# Editing a nanobody against an archaeal Nmd3 domain protein

The surface covered by this nanobody consists of a helix, a neighbouring strand and adjoining loops. It belongs to the target, an Nmd3 N-terminal domain-containing protein from a Candidatus Woesearchaeota archaeon. Every structure and outcome here is computed, and none is measured.

Target sequence: MQKQHNAEYFEAIIQIRPLNKEVIEYVFDLIKKRRDVFVSKTNFEKYGCDIYISDQRYAKSIGKRLKARFKGGILKKSMKLHSYSRIKSKKIYRVTICFRYENENQKDL

Starting nanobody: QVQLVESGGGLVQAEGSLRLSCLVSGDISSVYEMGWYRQAPGKQREFVARIITDSYIDYADSVRGRFTISKDNSKKTLYLQMGSLQPEDTAVYYCRLFYNGDYWGQGTQVTVSS

Predicted complex (target, then binder):
Amino acid sequence: MQKQHNAEYFEAIIQIRPLNKEVIEYVFDLIKKRRDVFVSKTNFEKYGCDIYISDQRYAKSIGKRLKARFKGGILKKSMKLHSYSRIKSKKIYRVTICFRYENENQKDL
Amino acid sequence: QVQLVESGGGLVQAEGSLRLSCLVSGDISSVYEMGWYRQAPGKQREFVARIITDSYIDYADSVRGRFTISKDNSKKTLYLQMGSLQPEDTAVYYCRLFYNGDYWGQGTQVTVSS
């Protein structure tokens, strides 16, 4: 048995700000490539969307790919202590990856 | 402002099939998420199927392999093809979408008899 199978499990939140269909499609295309990663929840709001995924390492990889693919985007990471691994005195963090990407409607520096 | 109208519900025998439709009053090519939810008597509303943007499709485990979600942008319609229906699929089925806000349909009753 791998990770637990419940629909609420997540290790990371990918936040897209503001809403951008191309950016969001790209994130989901990446998630589809990993059969062992699932989306437990999505929240869409006027200001953006939050995508809850089951694997924090992959979330970090998605963040790096977002920054590389969408030039001018701003990636911010935050981590919150979630639990403690008894196998090795090691803290387990829940990760939030926030990617902000402004449409290119104006020239600015 | 977006309006959703479901149709296609009804009474069907176990192992039967139904196709639900959700007609949207606006263009659905720019919708971020569309999906189906259901609520059986005495239970909480539960996720059934969704399309995120134009290509990512996800199903609840209880319906995977039996139900198929699809959409037709030219007809502004979201579909749920339901096969191999069982009594536990009995519920009110709701269409939902997110565009610039969250929108729900009125629901359509599906009743599966044994």

Numbering is sequential along each chain, with no antibody scheme applied. All edits are in the binder. Each design is compared with the baseline, the best design so far.

## Design 1

The edit is I to R at position 52, in CDR2, where isoleucine packs against target F28 and F44. In its presence, predicted binding appears greatly diminished. No reliable pose emerges, probably because a long, charged side chain is ill suited to a place between two aromatic rings.

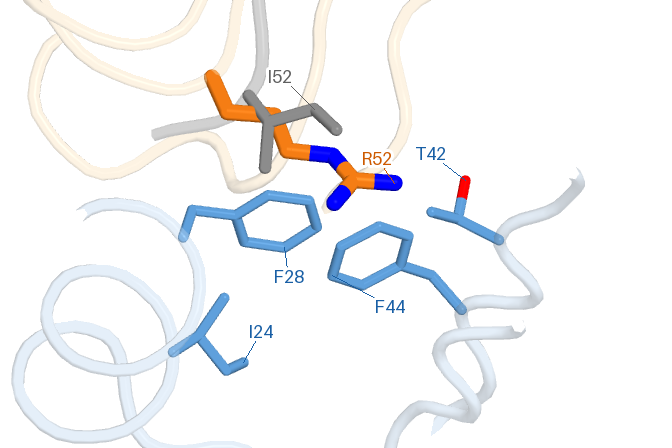
I to R at position 52, overlaid on the baseline pose near target F28 and F44, with the old side chain gray, the new one orange and target residues blue. These views use one predicted model apiece and draw its polar contacts as dashes; some don't hold up in repeat predictions, and the text doesn't count them.

## Design 2

The edit is R to K at position 50, in CDR2, where arginine hydrogen-bonds to target T42. In silico, it should raise affinity. Lysine keeps that bond, and binder I52 now also packs on target T42. The extra packing may help, though the contacts offer little further explanation. This design becomes the baseline.

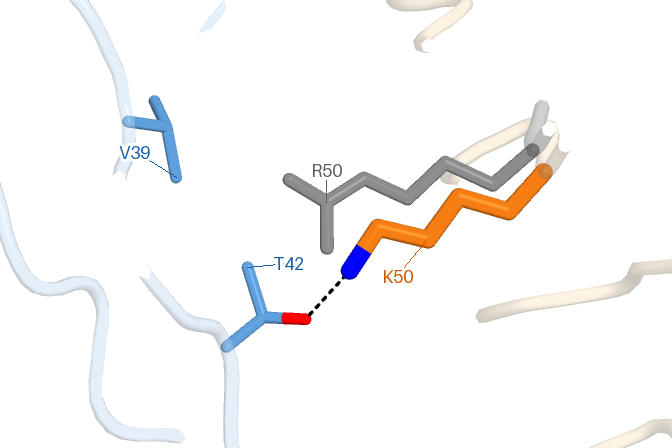
R to K at position 50, with target V39 and T42.

## Design 3

The edits are Y to L at position 56 and F to Y at position 98. Binder Y56 rests on target F28, K32 and V39, and binder F98, in CDR3, on target F44 and E45. When both are introduced, the modelled complex is much weaker.

The new tyrosine hydrogen-bonds to the backbone of target E45 and K46, but leucine misses target K32, and binder E33, K50 and I52 lose their contacts with target T42. These losses may outweigh the new bonds.

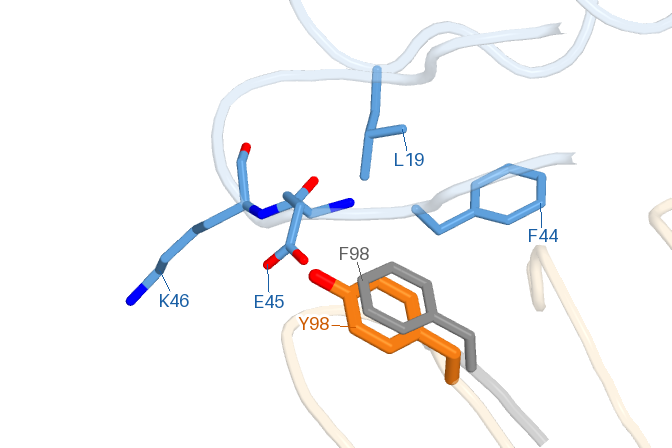
F to Y at position 98, with target F44, E45 and K46.

## Design 4

The edits are I to W at position 52, S to M at position 55 and F to I at position 98. Binder I52 touches target F28, T42 and F44; binder S55 touches target E25 and hydrogen-bonds to D29 and K32; binder F98 lies against target F44 and E45.

In their presence, predicted binding appears sharply diminished. The model finds no dependable pose. Crowding by tryptophan is plausible, but no edit is tested alone.

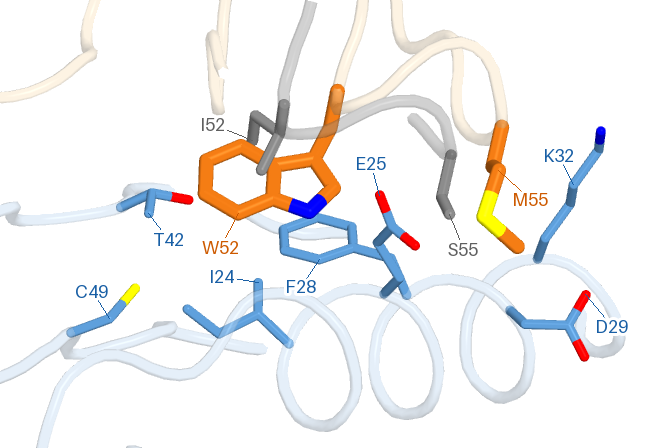
I to W at position 52 and S to M at position 55, with target F28, D29, K32 and T42.

## Design 5

The edit is F to S at position 98, removing the ring that meets target F44 and E45. In silico, it should lower affinity. Serine only grazes target F44, and binder S29 and K50 lose hydrogen bonds to target K21 and T42, respectively. Serine is probably too short to span the gap.

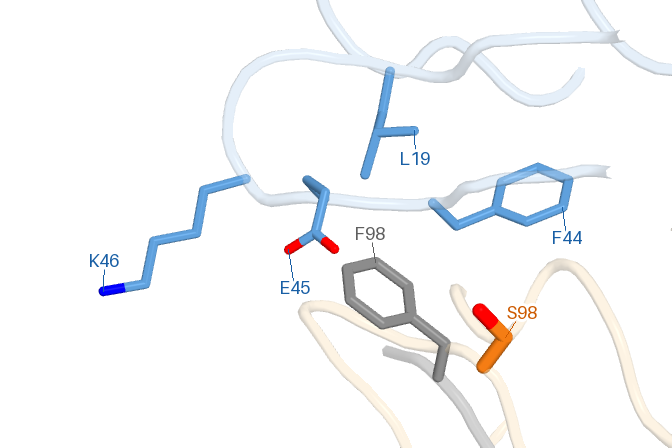
F to S at position 98, with target F44 and E45.

## Design 6

The edit is Y to W at position 99, in CDR3, where tyrosine just brushes target L19. When it is introduced, the predicted complex is essentially no different. Tryptophan makes the same glancing contact, so in this pose a larger ring seems to have little to grip. The baseline stands.

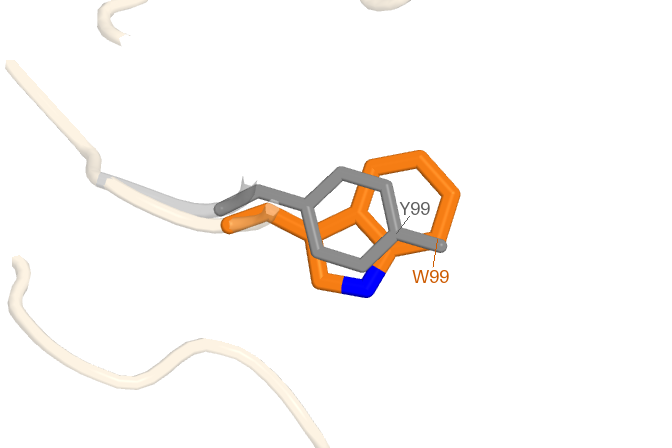
Y to W at position 99, with no target residue near enough to draw.

## Design 7

The edits are Y to I at position 32 and D to L at position 58. Binder Y32, in CDR1, contacts target L19, K21, I24 and F44, while binder D58 skims target V39. In their presence, predicted binding appears largely unaffected.

Isoleucine keeps those partners except target L19, and leucine packs against target V39. Small gains and losses may cancel. Neither edit is kept.

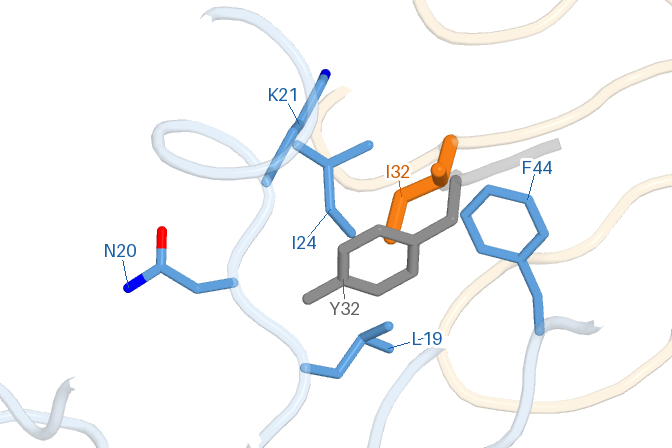
Y to I at position 32, with target L19, K21, I24 and F44.

## Design 8

The edits are E to I at position 33 and T to R at position 53. Binder E33 hydrogen-bonds to target T42 and touches F44; binder T53 sits against target K21 and E25. In silico, the pair should lower affinity severely.

The pose becomes uncertain. Isoleucine cannot make the side-chain hydrogen bond, and arginine may crowd the helix; either could be responsible.

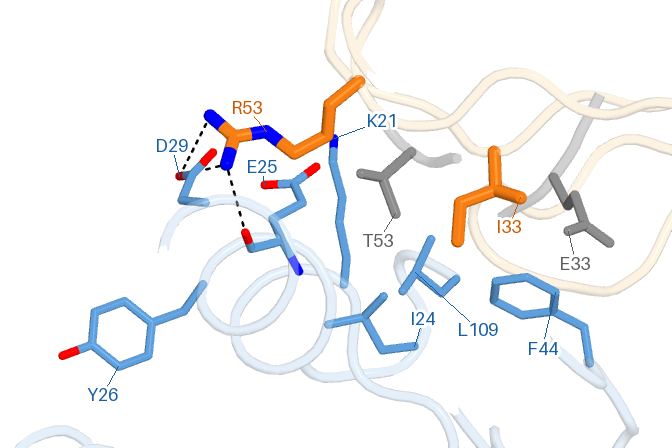
T to R at position 53 and E to I at position 33, with target K21, E25 and F44.

## Design 9

The edits are D to E at position 54 and F to Q at position 98. Binder D54 forms a salt bridge with target K21, close to the like-charged E25, and binder F98 packs on target F44 and E45. When both are introduced, the modelled complex is tighter.

The pose shifts. Glutamate retains the salt bridge, while glutamine packs along the strand and hydrogen-bonds to target N43 and the F44 backbone. Binder Y99 now reaches target F44 and E45, although binder K50 loses its bond to target T42. An amide suits exposed polar groups on a strand, but the credit belongs to the pair. Both edits enter the baseline.

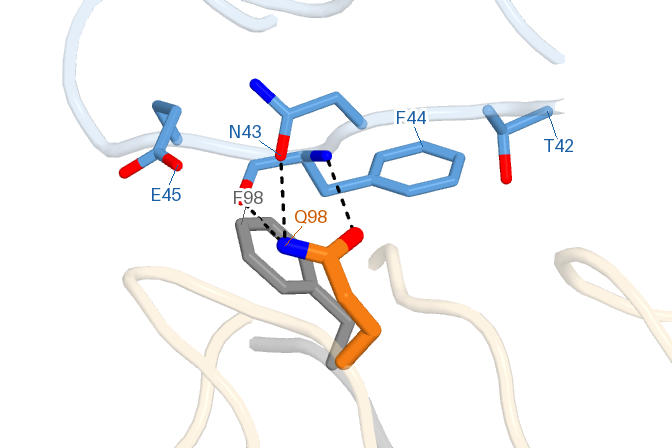
F to Q at position 98, with the old binder overlaid on the new pose beside target N43 and F44.

## Design 10

The edit is Q to V at position 98, replacing the amide bonded to target N43 and the F44 backbone. In its presence, predicted binding appears greatly diminished. Valine retains only packing on target F44, the pose shifts, and binder Y99 leaves target F44 and E45. This single edit suggests that glutamine's hydrogen bonds hold CDR3 in place.

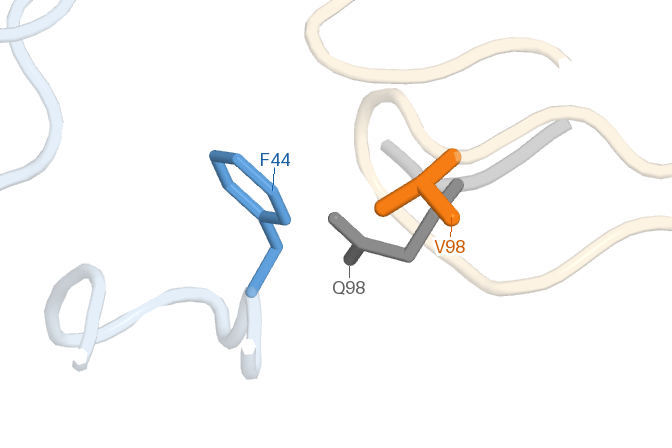
Q to V at position 98, with the old binder overlaid on the new pose beside target F44.

## Design 11

The edits are V to P at position 31, Y to L at position 56 and Q to W at position 98. Binder V31 contacts target L19, K21 and F44. Binder Y56 covers target F28, I31, K32 and V39, bonding to the V39 backbone, and binder Q98 bonds to target N43 and F44.

In silico, these edits should lower affinity drastically. No trustworthy pose remains, perhaps because contacts in all three binding loops are disturbed together.

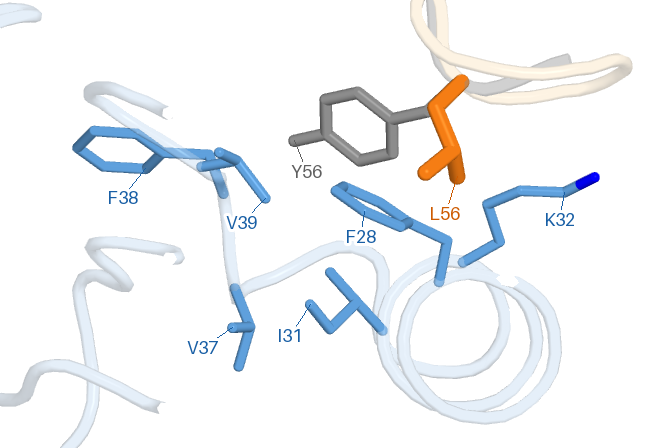
Y to L at position 56, overlaid on the baseline pose near target F28, I31, K32 and V39.

## Design 12

The edits are S to K at position 30, I to V at position 52 and Y to N at position 99. Binder S30 grazes target K21 and D108, binder I52 packs on target F28, T42 and F44, and binder Y99 spans target L19, F44, E45 and K46. When they are introduced, the predicted complex is far weaker.

Lysine finds no lasting partner, valine keeps only target F28, and asparagine scarcely reaches target F44. The two smaller side chains probably leave the strand poorly covered.

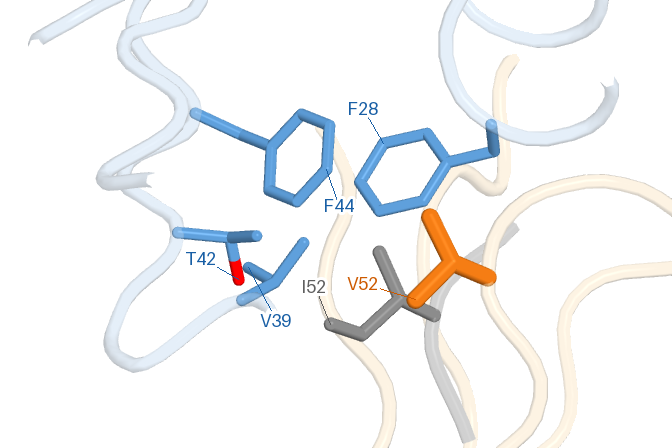
I to V at position 52, with target F28, T42 and F44.

## Design 13

The edits are Q to H at position 98 and N to W at position 100. Binder Q98 bonds to target N43 and F44; binder N100 makes a backbone-to-backbone hydrogen bond with target F44 and touches K46. In their presence, predicted binding appears strongly diminished.

Histidine only brushes target F44, and tryptophan keeps just the contact with target K46. The lost hydrogen bonds likely loosen CDR3.

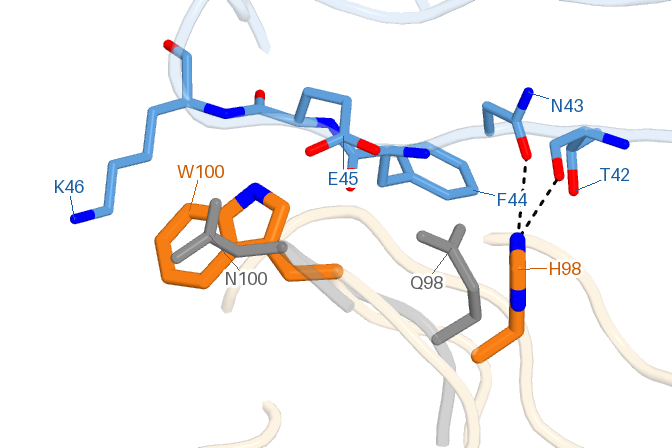
Q to H at position 98 and N to W at position 100, with target N43, F44 and K46.

## Design 14

The edits are K to R at position 50, D to Q at position 58 and N to D at position 100. Binder K50 now only skims target V39 and S40, binder D58 has no stable contact, and binder N100 meets target F44 and K46. In silico, the three should raise affinity.

Arginine hydrogen-bonds to the backbone of target V39 and S40, and glutamine to that of V39. Aspartate preserves the backbone bond with target F44 and adds a salt bridge to K46, despite the nearby E45. Any of these may contribute. The return of arginine suggests that the preference at position 50 depends on pose. All three edits join the baseline.

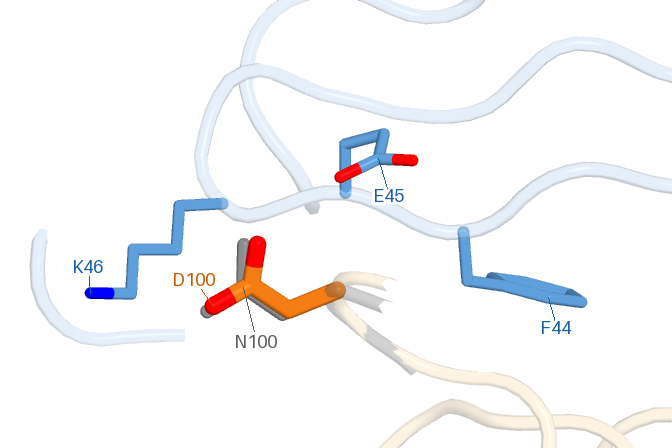
N to D at position 100, with target F44, E45 and K46.

## Design 15

The edits are V to A at position 31, M to L at position 34 and Y to L at position 99. Binder V31 packs on target L19, K21, I24 and F44, binder M34 has no steady partner, and binder Y99 covers target L19 and F44 through K46. When they are introduced, the modelled complex is much weaker.

A31 and L99 of the binder make only marginal contact, and L34 still has no partner. Reduced packing around target L19 and F44 is the likely cost.

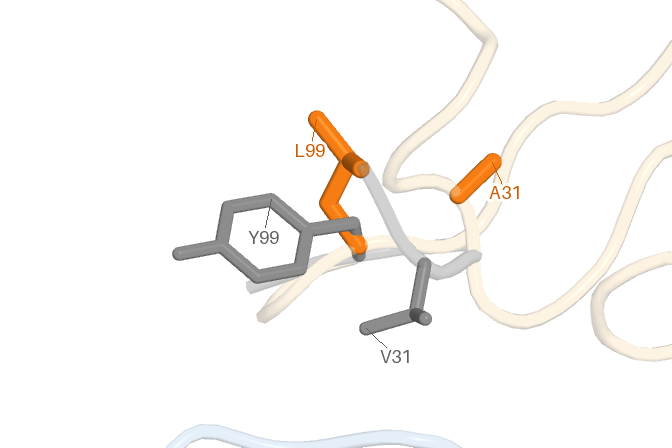
Y to L at position 99 and V to A at position 31, with the old binder overlaid on the new pose and no target residue near enough to draw.

## Design 16

The edits are V to T at position 31, E to G at position 54 and G to I at position 101. Binder V31 touches target L19, K21, I24 and F44, binder E54 pairs with target K21, and binder G101 grazes target E45. In their presence, predicted binding appears greatly diminished.

Threonine makes only a backbone hydrogen bond to target K21, and the other two new residues lack stable contacts. Losing both nonpolar packing and a salt bridge may explain the drop.

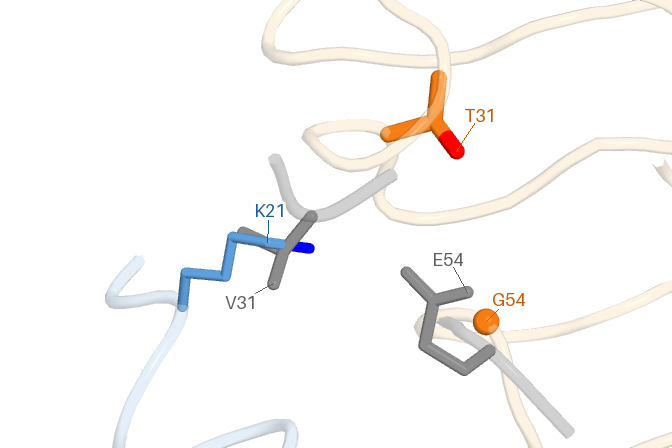
V to T at position 31 and E to G at position 54, with the old binder overlaid on the new pose beside target K21.

## Design 17

The edits are S to N at position 55, Y to F at position 56 and G to N at position 101. Binder S55 hydrogen-bonds to target K32, binder Y56 lies on the helix and bonds to the target V39 backbone, and binder G101 brushes target E45. In silico, the set should lower affinity substantially.

Binder N55 bonds to target K32 through backbone, and binder N101 adds only faint contacts. Phenylalanine keeps the packing but loses the hydrogen bond, so the tyrosine hydroxyl may matter, though it is not tested alone.

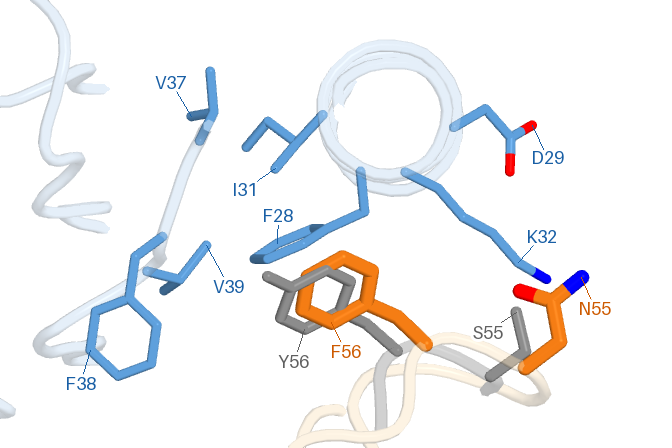
Y to F at position 56 and S to N at position 55, with target F28, I31, K32 and V39.

## The best design and what the target favors

Design 14 is the best overall, with a confidently modelled interface and predicted binding far better than at the start. It differs from the starting nanobody by E54, Q58, Q98 and D100.

Final nanobody: QVQLVESGGGLVQAEGSLRLSCLVSGDISSVYEMGWYRQAPGKQREFVARIITESYIQYADSVRGRFTISKDNSKKTLYLQMGSLQPEDTAVYYCRLQYDGDYWGQGTQVTVSS

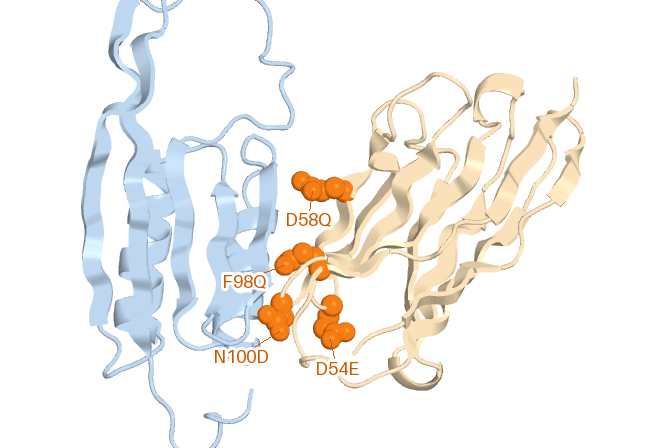
The final complex, with the target pale blue, the binder pale orange and side chains that differ from the start as orange spheres.

The predictions favor a closely fitted nonpolar centre. Binder V31, I52 and Y99 surround target F44, while binder I52, T53 and Y56 cover target F28. Around this centre they favor polar groups that reach the strand and the loop before it: glutamine at binder position 98 for target N43 and F44, glutamate at 33 for target T42, and R50, Y56 and Q58 for the target V39 backbone. Acidic side chains at binder positions 54 and 100 pair with target K21 and K46, and a serine at 55 bonds to target K32.

The predictions disfavor arginine at binder position 52 and serine or valine at 98, each tested alone. Less directly, combined edits warn against resizing position 52, shrinking 31 or 99, and giving up the tyrosine at 56.